The starting design is a nanobody that rests its CDR3 loop in a largely hydrophobic pocket of a bacterial peptidyl-prolyl cis-trans isomerase. All structures and outcomes here come from computation, and none has been measured at the bench.

Target: MAAAPTTEKLPSGVIVEHVTQGTGAQPAADDVVKVNYRGTLPNGTEFDSSAKHGGPATFPLNRVIPCWTQGVQKMKVGGKAKLTCPAATAYGERGVGPIPPNTDLTFEVELVGIVK

Starting design: EVQLVESGGGLVQPGGSLRLSCAASGFTASDYDMSWVRQAPGKGLEWVSYISSGGDTTNYADSVKGRFTISRDNSKNTLYLQMNSLRAEDTASYYCARLSLLMPSGTVWGQGTLVTVSS

Structure prediction before any mutation:
Amino acid sequence: MAAAPTTEKLPSGVIVEHVTQGTGAQPAADDVVKVNYRGTLPNGTEFDSSAKHGGPATFPLNRVIPCWTQGVQKMKVGGKAKLTCPAATAYGERGVGPIPPNTDLTFEVELVGIVK
Amino acid sequence: EVQLVESGGGLVQPGGSLRLSCAASGFTASDYDMSWVRQAPGKGLEWVSYISSGGDTTNYADSVKGRFTISRDNSKNTLYLQMNSLRAEDTASYYCARLSLLMPSGTVWGQGTLVTVSS
């Protein structure tokens, strides 16, 4: 069985860099995923993390920012990846809270499991 | 149940001040990233100010820097926006939000309070 590519660039510009390939299930867009994650601005400043919220977090993939909807579907349970999110797939021209307008983001994501 | 209720809006002359309050219930406000967002008549939502969980980080839109201050009173579970040197362009409905960054539909909004800056 051929290994998945180490780095994938999606049509939206999202880049998925697989740090550790998972061996478990691959989530679909309508799945709820359990993840550890750390989000950083281009200067490396952390703006959010699962640790900040007390441990692994769960998200329905069809309700998160488009970068995650698209990128986490490329992962398998047990995997770790670095997602590069163009601003258009994240918070766009408006930004939100700690994230300025037109800002590309980086997420380190570990896919712990699929809930359901 | 999780709720946010804003108050403190009203009519004020240019150069004046107001303090908006946002009473949180059903959760501990200091555990969450919180924000003030405004909507001017006929316009879209504009982010105004942000305070991190724990209060260590605050940020402001360029349009309000130096005039507005976000703060929190943990004993009252209440978020504040002190607005000084108000201008006509600050006229808007002001909303308090408990942010859900990765899942925007999970953001909790208050009902808003109207601020009118007029001579």
């Amino acid at each position: 069985m051929a290994a998945a590519p180490t780095t994938e660039k999606l049509p939206s510009g999202v880049i998925v860099e697989h740090v550790t390939q998972g061996t478990g299930a691959q989530p679909a867009a309508d799945d709820v995923v359990k993840v550890n994650y750390r989000g950083t601005l281009p200067n490396g400043t952390e703006f959010d993390s699962s640790a900040k919220h007390g441990g692994p977090a769960t998200f329905p993939l069809n309700r998160v920012i488009p970068c995650w909807t698209q990128g986490v579907q490329k992962m398998k349970v047990g995997g770790k990846a670095k997602l590069t999110c163009p601003a258009a797939t994240a918070y766009g021209e408006r930004g939100v809270g700690p994230i300025p307008p037109n800002t590309d983001l980086t997420f380190e994501v570990e896919l712990v499991g699929i809930v359901k | 149940e999780v709720q946010l209720v804003e108050s403190g809006g009203g009519l004020v002359q240019p150069g004046g001040s107001l303090r908006l309050s946002c009473a949180a219930s059903g959760f501990t406000a200091s555990d969450y990233d919180m924000s003030w967002v405004r909507q001017a008549p006929g316009k879209g939502l504009e982010w105004v100010s942000y305070i991190s969980s724990g209060g260590d980080t605050t940020n402001y839109a360029d349009s309000v820097k130096g005039r507005f201050t976000i703060s929190r009173d943990n004993s009252k579970n209440t978020l504040y926006l002190q607005m000084n040197s108000l201008r006509a362009e600050d006229t808007a409905s002001y909303y308090c939000a408990r942010l859900s960054l990765l899942m925007p539909s999970g953001t909790v909004w208050g009902q808003g309070t109207l601020v009118t800056v007029s001579s």

Numbering runs sequentially along each chain, without an antibody scheme. In CDR3, L102 sits among the target's Y37, F59, I65, W68 and F107, with a backbone hydrogen bond to I65. Binder residues L101, M103, P104 and S105 flank it. Further out, the binder's W47 and Y50 lean on the target loop carrying G97, while its D33 forms a salt bridge with the target's K52 and lies near the like-charged D48.

The first candidate combines S53R, L99N and L102I, and is classed as reducing predicted affinity. In the starting design, S53 in CDR2 grazes the target's K52, L99 in CDR3 grazes its V96 and G97, and L102 fills the pocket. The variant has no reliable placement, so the changes cannot be judged separately.

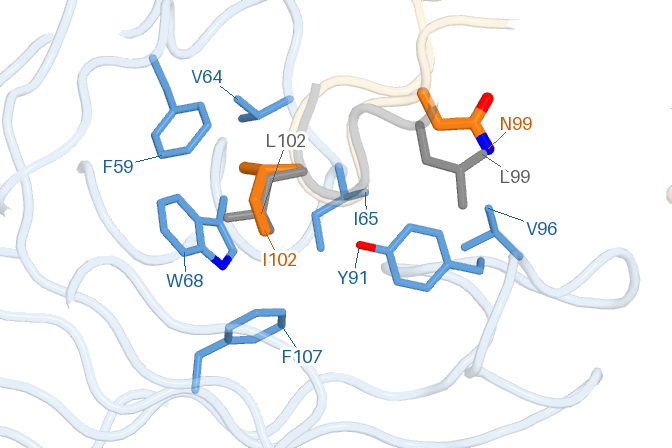
L102I and L99N near the target's F59, W68 and V96, with old side chains gray, new ones orange and target residues blue. Throughout, dashed lines are the polar contacts of just the one model drawn; the text goes by what most predictions agree on, which may be fewer bonds.

In the modelled complex, L101R binds less favorably than the starting design. The leucine lies against the target's D48, V96 and P98 and hydrogen-bonds through its backbone to Y91. Arginine might seem a partner for D48, but no dependable pose emerges, perhaps because a charge suits the nonpolar neighbors poorly.

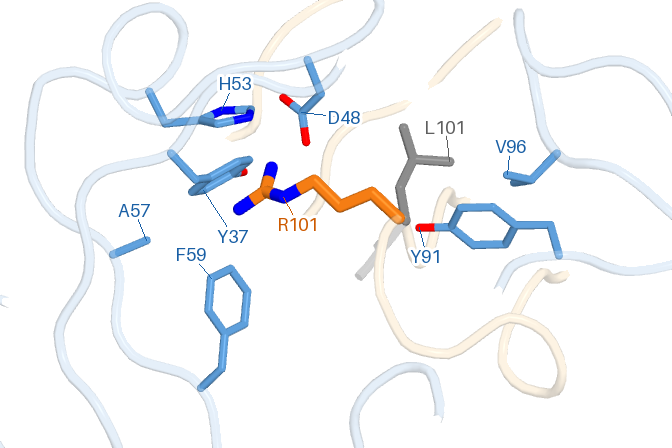
L101R with the target's D48, Y91 and V96.

For Y50F, L99P and S105A together, the forecast is likely worse binding. They remove a hydroxyl from the CDR2 ring lying on the target's G97 and P98, constrain the CDR3 backbone, and take away the serine that hydrogen-bonds to the target's R63. With the pose uncertain, any of these could be responsible.

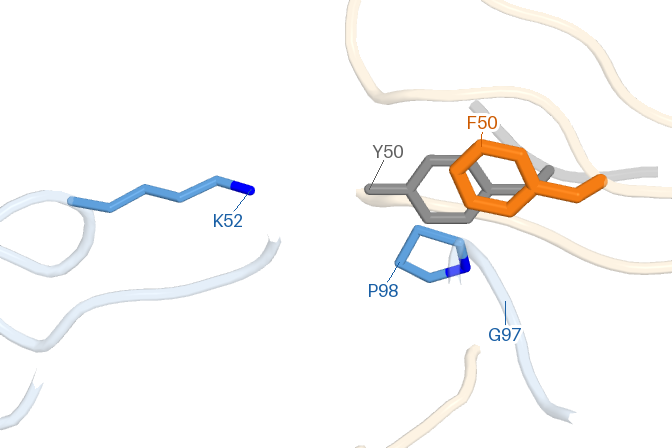
Y50F beside the target's G97 and P98.

With M103Q and S105E in CDR3, predicted engagement improves over the starting design. Methionine touches the target's P60 and R63, whereas glutamine lies on F59 and P60. Glutamate turns the hydrogen bond with the target's R63 into a salt bridge. That charge pairing is a plausible gain, though neither change is tested alone. Both carry forward in the best design so far.

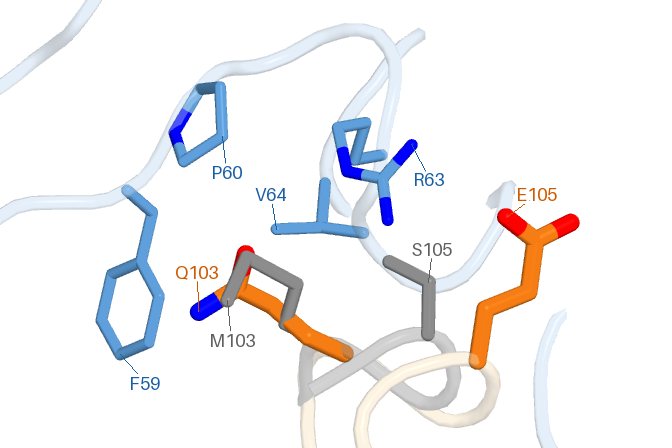
M103Q and S105E with the target's F59, P60 and R63.

Introducing Y50R and L102N sharply lowers predicted affinity. The binder trades its ring on the target's G97 and P98 for a charge, and its pocket leucine for a polar amide. Burying an amide among aromatic rings is usually costly, but no trustworthy pose remains to show which change matters more.

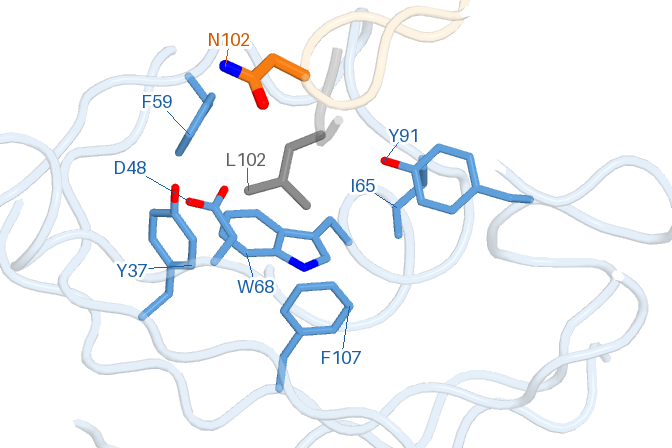
L102N among the target's Y37, F59, W68 and F107.

L101F alone falls in the affinity-reducing class, by prediction. The ring keeps the leucine's contacts and also reaches the target's F47 and I99, while the binder's Q103 loses touch with the target's P60. The larger side chain may shift the loop: broader contact at one position does not guarantee a better interface.

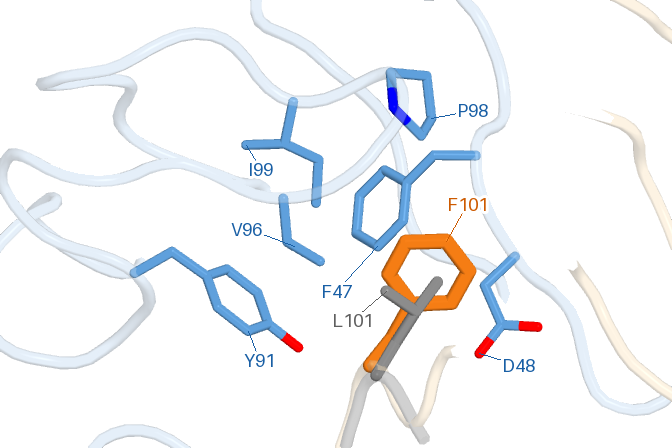
L101F with the target's F47, V96, P98 and I99.

The L99M variant is modelled to bind less favorably than the best design so far. Leucine brushes the target's V96, G97 and P98, and methionine brushes only V96. Such light contacts explain little; the leucine may also help shape CDR3.

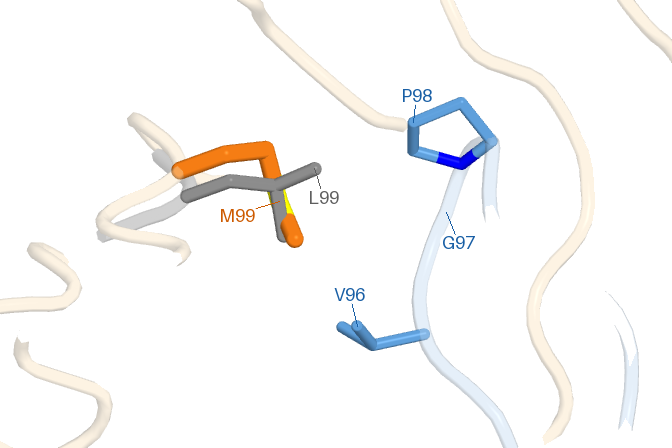
L99M near the target's V96, G97 and P98.

For D31R with L101F, expect binding to stay about the same. F101 again reaches the target's F47 and I99. In CDR1, where D31 has no lasting contact, arginine lies against the target's H53 and makes a backbone hydrogen bond to it. Since L101F alone fares worse, D31R appears to offset its cost. Neither is adopted here.

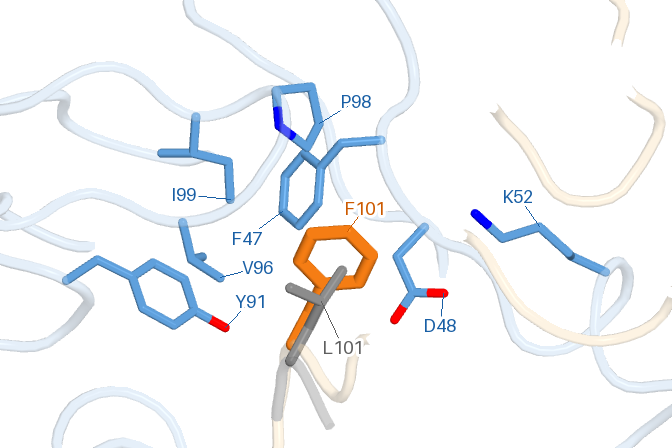
L101F with the target's F47, D48, Y91 and I99.

Under L99V and L102I, computed engagement is reduced. Valine gives up the leucine's light touch on the target's V96, G97 and P98. Isoleucine stays in the pocket and keeps the backbone bond to the target's I65, but packs against V64 in place of I65. The binder's L101 gains packing with the target's F47 and Y91, and its Q103 with R63, so the contacts offer no clear reason for the decline.

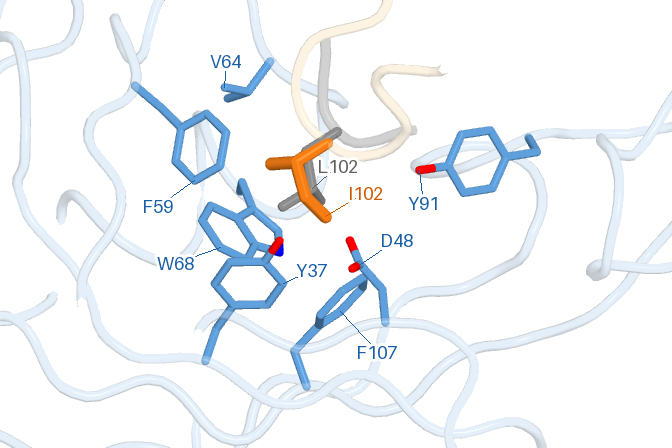
L102I among the target's Y37, F59, V64 and W68.

Introducing S53N, L101F and L102I raises predicted affinity. N53 settles against the target's K52, which serine only skims. F101 extends to the target's F47 and I99, and I102 again shifts its packing from I65 to V64. The binder's D31 and Y32 now meet the target's H53, although its W47 leaves the target's G97. Both CDR3 changes have appeared in weaker candidates, so they may suit each other, or N53 may supply the gain. All three carry forward.

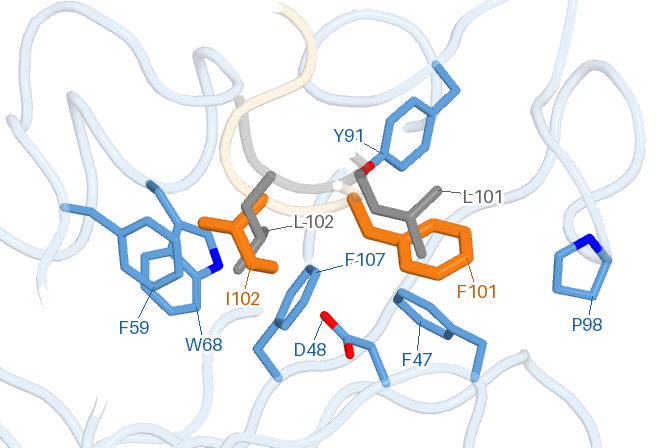
L102I and L101F with the target's F47, F59, W68 and F107.

The set F101L, I102V and P104L is classed as strongly affinity-reducing in the prediction. It shrinks both side chains at the hydrophobic center and replaces the rigid proline resting on the target's I65. An underfilled pocket or a looser loop could explain why no convincing pose is found.

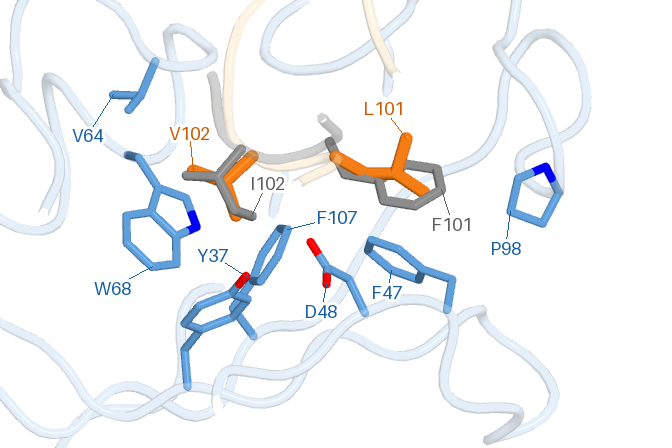
I102V and F101L with the target's Y37, F47, W68 and P98.

D31R, now alone, binds more favorably in the model than the best design so far. Aspartate and arginine both lie against the target's H53 with a backbone hydrogen bond, so the contacts do not explain the gain. A longer side chain or the reversed charge may help. R31 carries forward.

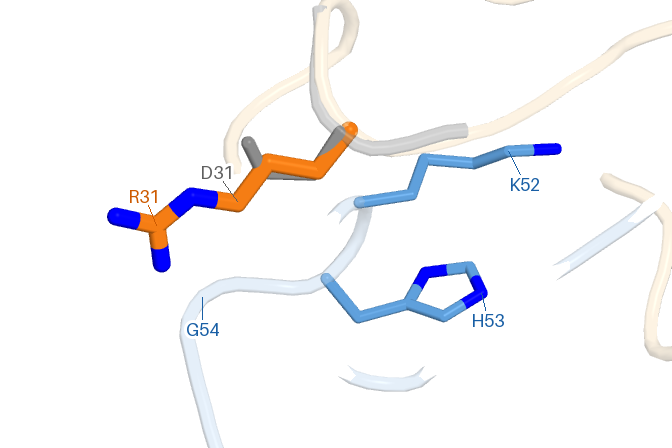
D31R beside the target's K52, H53 and G54.

For D33Y, Y50R and P104M, the outlook is likely much worse binding. The binder gives up its salt bridge to the target's K52, its ring on G97 and P98, and its proline on I65. Its placement becomes uncertain, and the blame cannot be divided.

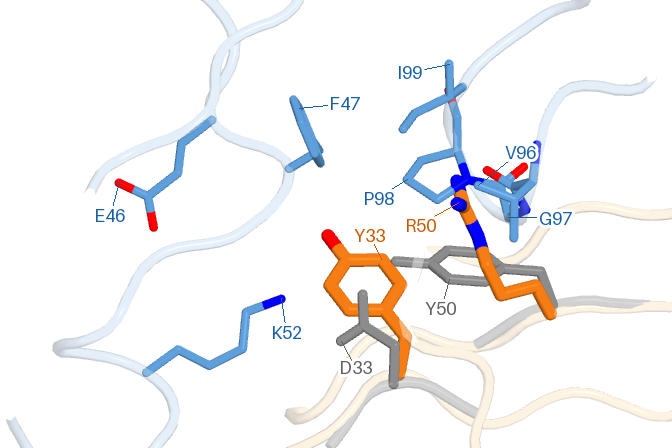
Y50R and D33Y, laid onto the earlier design's pose, with the target's K52, G97 and P98.

With G54S, D56T and T57Q, predicted engagement is comparable to the best design so far. None of these CDR2 positions holds a steady contact before or after, which probably explains the tolerance. They are not kept.

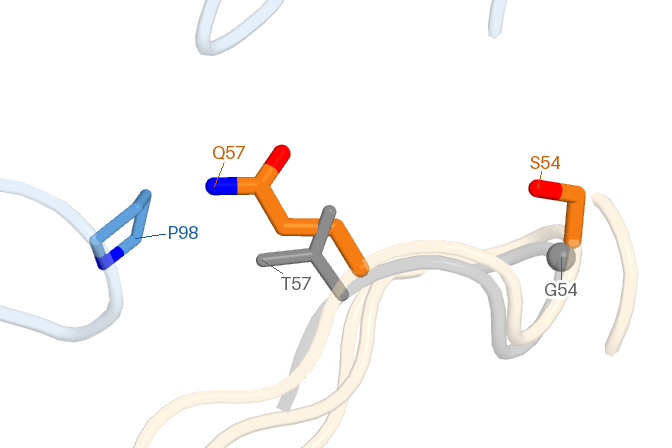
T57Q and G54S with the target's P98.

Introducing Y50W, N53E and Q103L greatly lowers computed affinity. Tryptophan keeps the target's P98 but loses G97. Glutamate only skims the target's K52, despite the opposite charge, and the binder's R31 loses its hydrogen bond to the target's H53. Leucine adds the target's R63 and V64 to F59 and P60, while the binder's W47 and L99 gain packing on the target's G97 and V96 respectively. The losses around CDR1 and CDR2 may outweigh these additions.

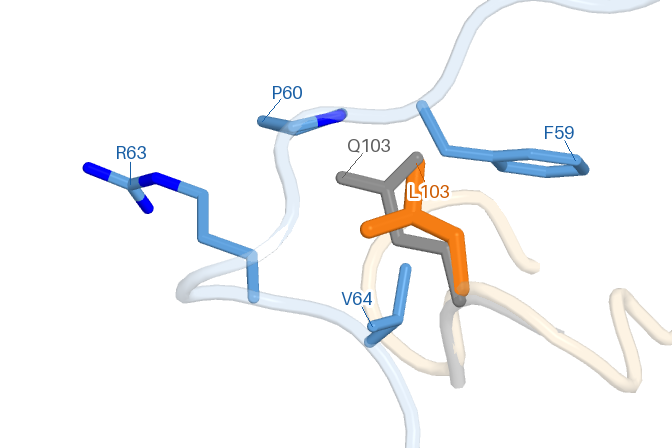
Q103L with the target's F59, P60, R63 and V64.

S52N is classed as neutral for predicted affinity. Neither side chain at this CDR2 position maintains contact with the target, and the serine stays.

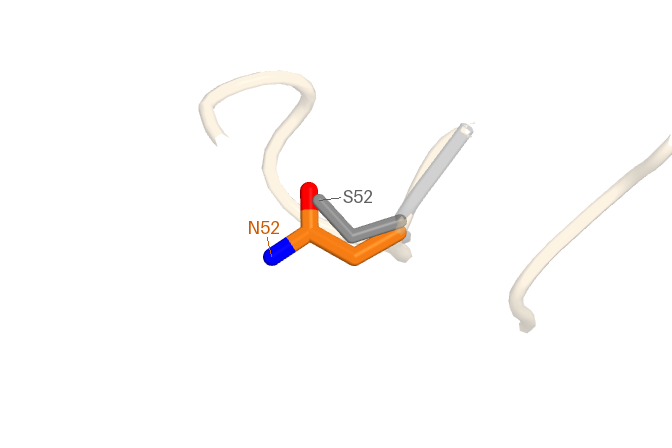
S52N, with no target residue close enough to be drawn.

With S30A and T57Q, the binder is modelled to bind about as favorably as the best design so far. Position 30 in CDR1 stays clear of the target, and glutamine merely grazes the target's T45, which threonine does not steadily reach. Neither change is kept.

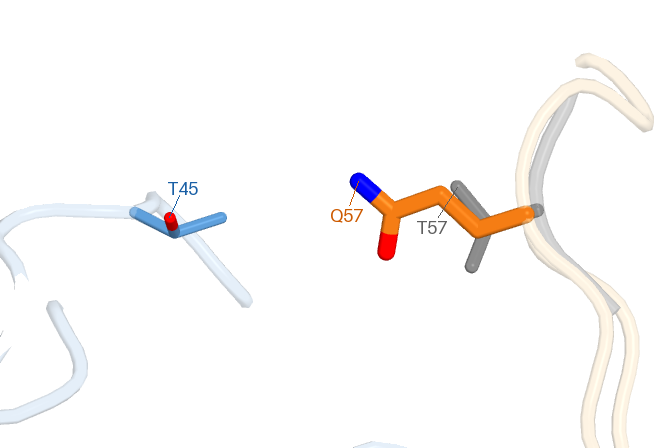
T57Q near the target's T45.

The best design overall carries D31R, S53N, L101F, L102I, M103Q and S105E. It is predicted to bind far better than the start, and its modelled interface is well defined.

Final design: EVQLVESGGGLVQPGGSLRLSCAASGFTASRYDMSWVRQAPGKGLEWVSYISNGGDTTNYADSVKGRFTISRDNSKNTLYLQMNSLRAEDTASYYCARLSFIQPEGTVWGQGTLVTVSS

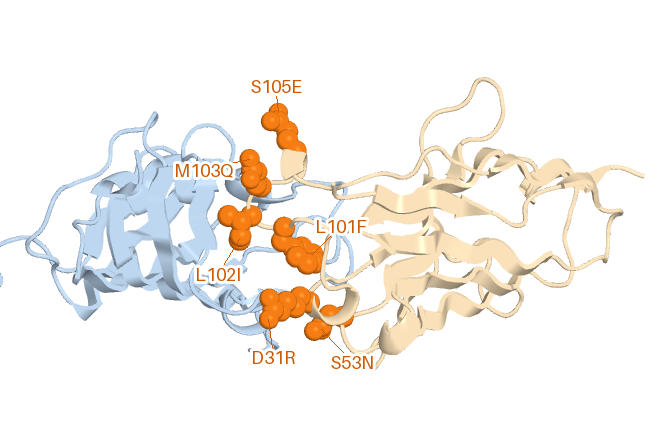
The final complex, with the target pale blue, the binder pale orange and side chains that differ from the start as orange spheres.

For this target, the predictions favor a hydrophobic CDR3 tip. Binder position 102 takes leucine or isoleucine among the target's Y37, F59, W68 and F107, with its backbone bonded to I65. Position 101 takes a large nonpolar side chain against the target's V96 and P98, though phenylalanine appears in an improved design only alongside N53 and I102. Next come glutamine at 103, on the target's F59 and P60, and proline at 104, on its I65. E105 arrives in a favorable pair, but its salt bridge to the target's R63 is not among the final contacts.

At the rim, the predictions favor the binder's R31 and Y32 against the target's H53, D33 and N53 against its K52, and Y50 on its G97 and P98. Binder positions 30, 52, 54, 56 and 57 tolerate the changes tried. Arginine at 101 and methionine at 99 are each disfavored on their own. Every candidate replacing the binder's Y50 or P104, or putting asparagine or valine at 102, is also predicted to bind worse, so these are best avoided, with the caveat that each comes with other changes.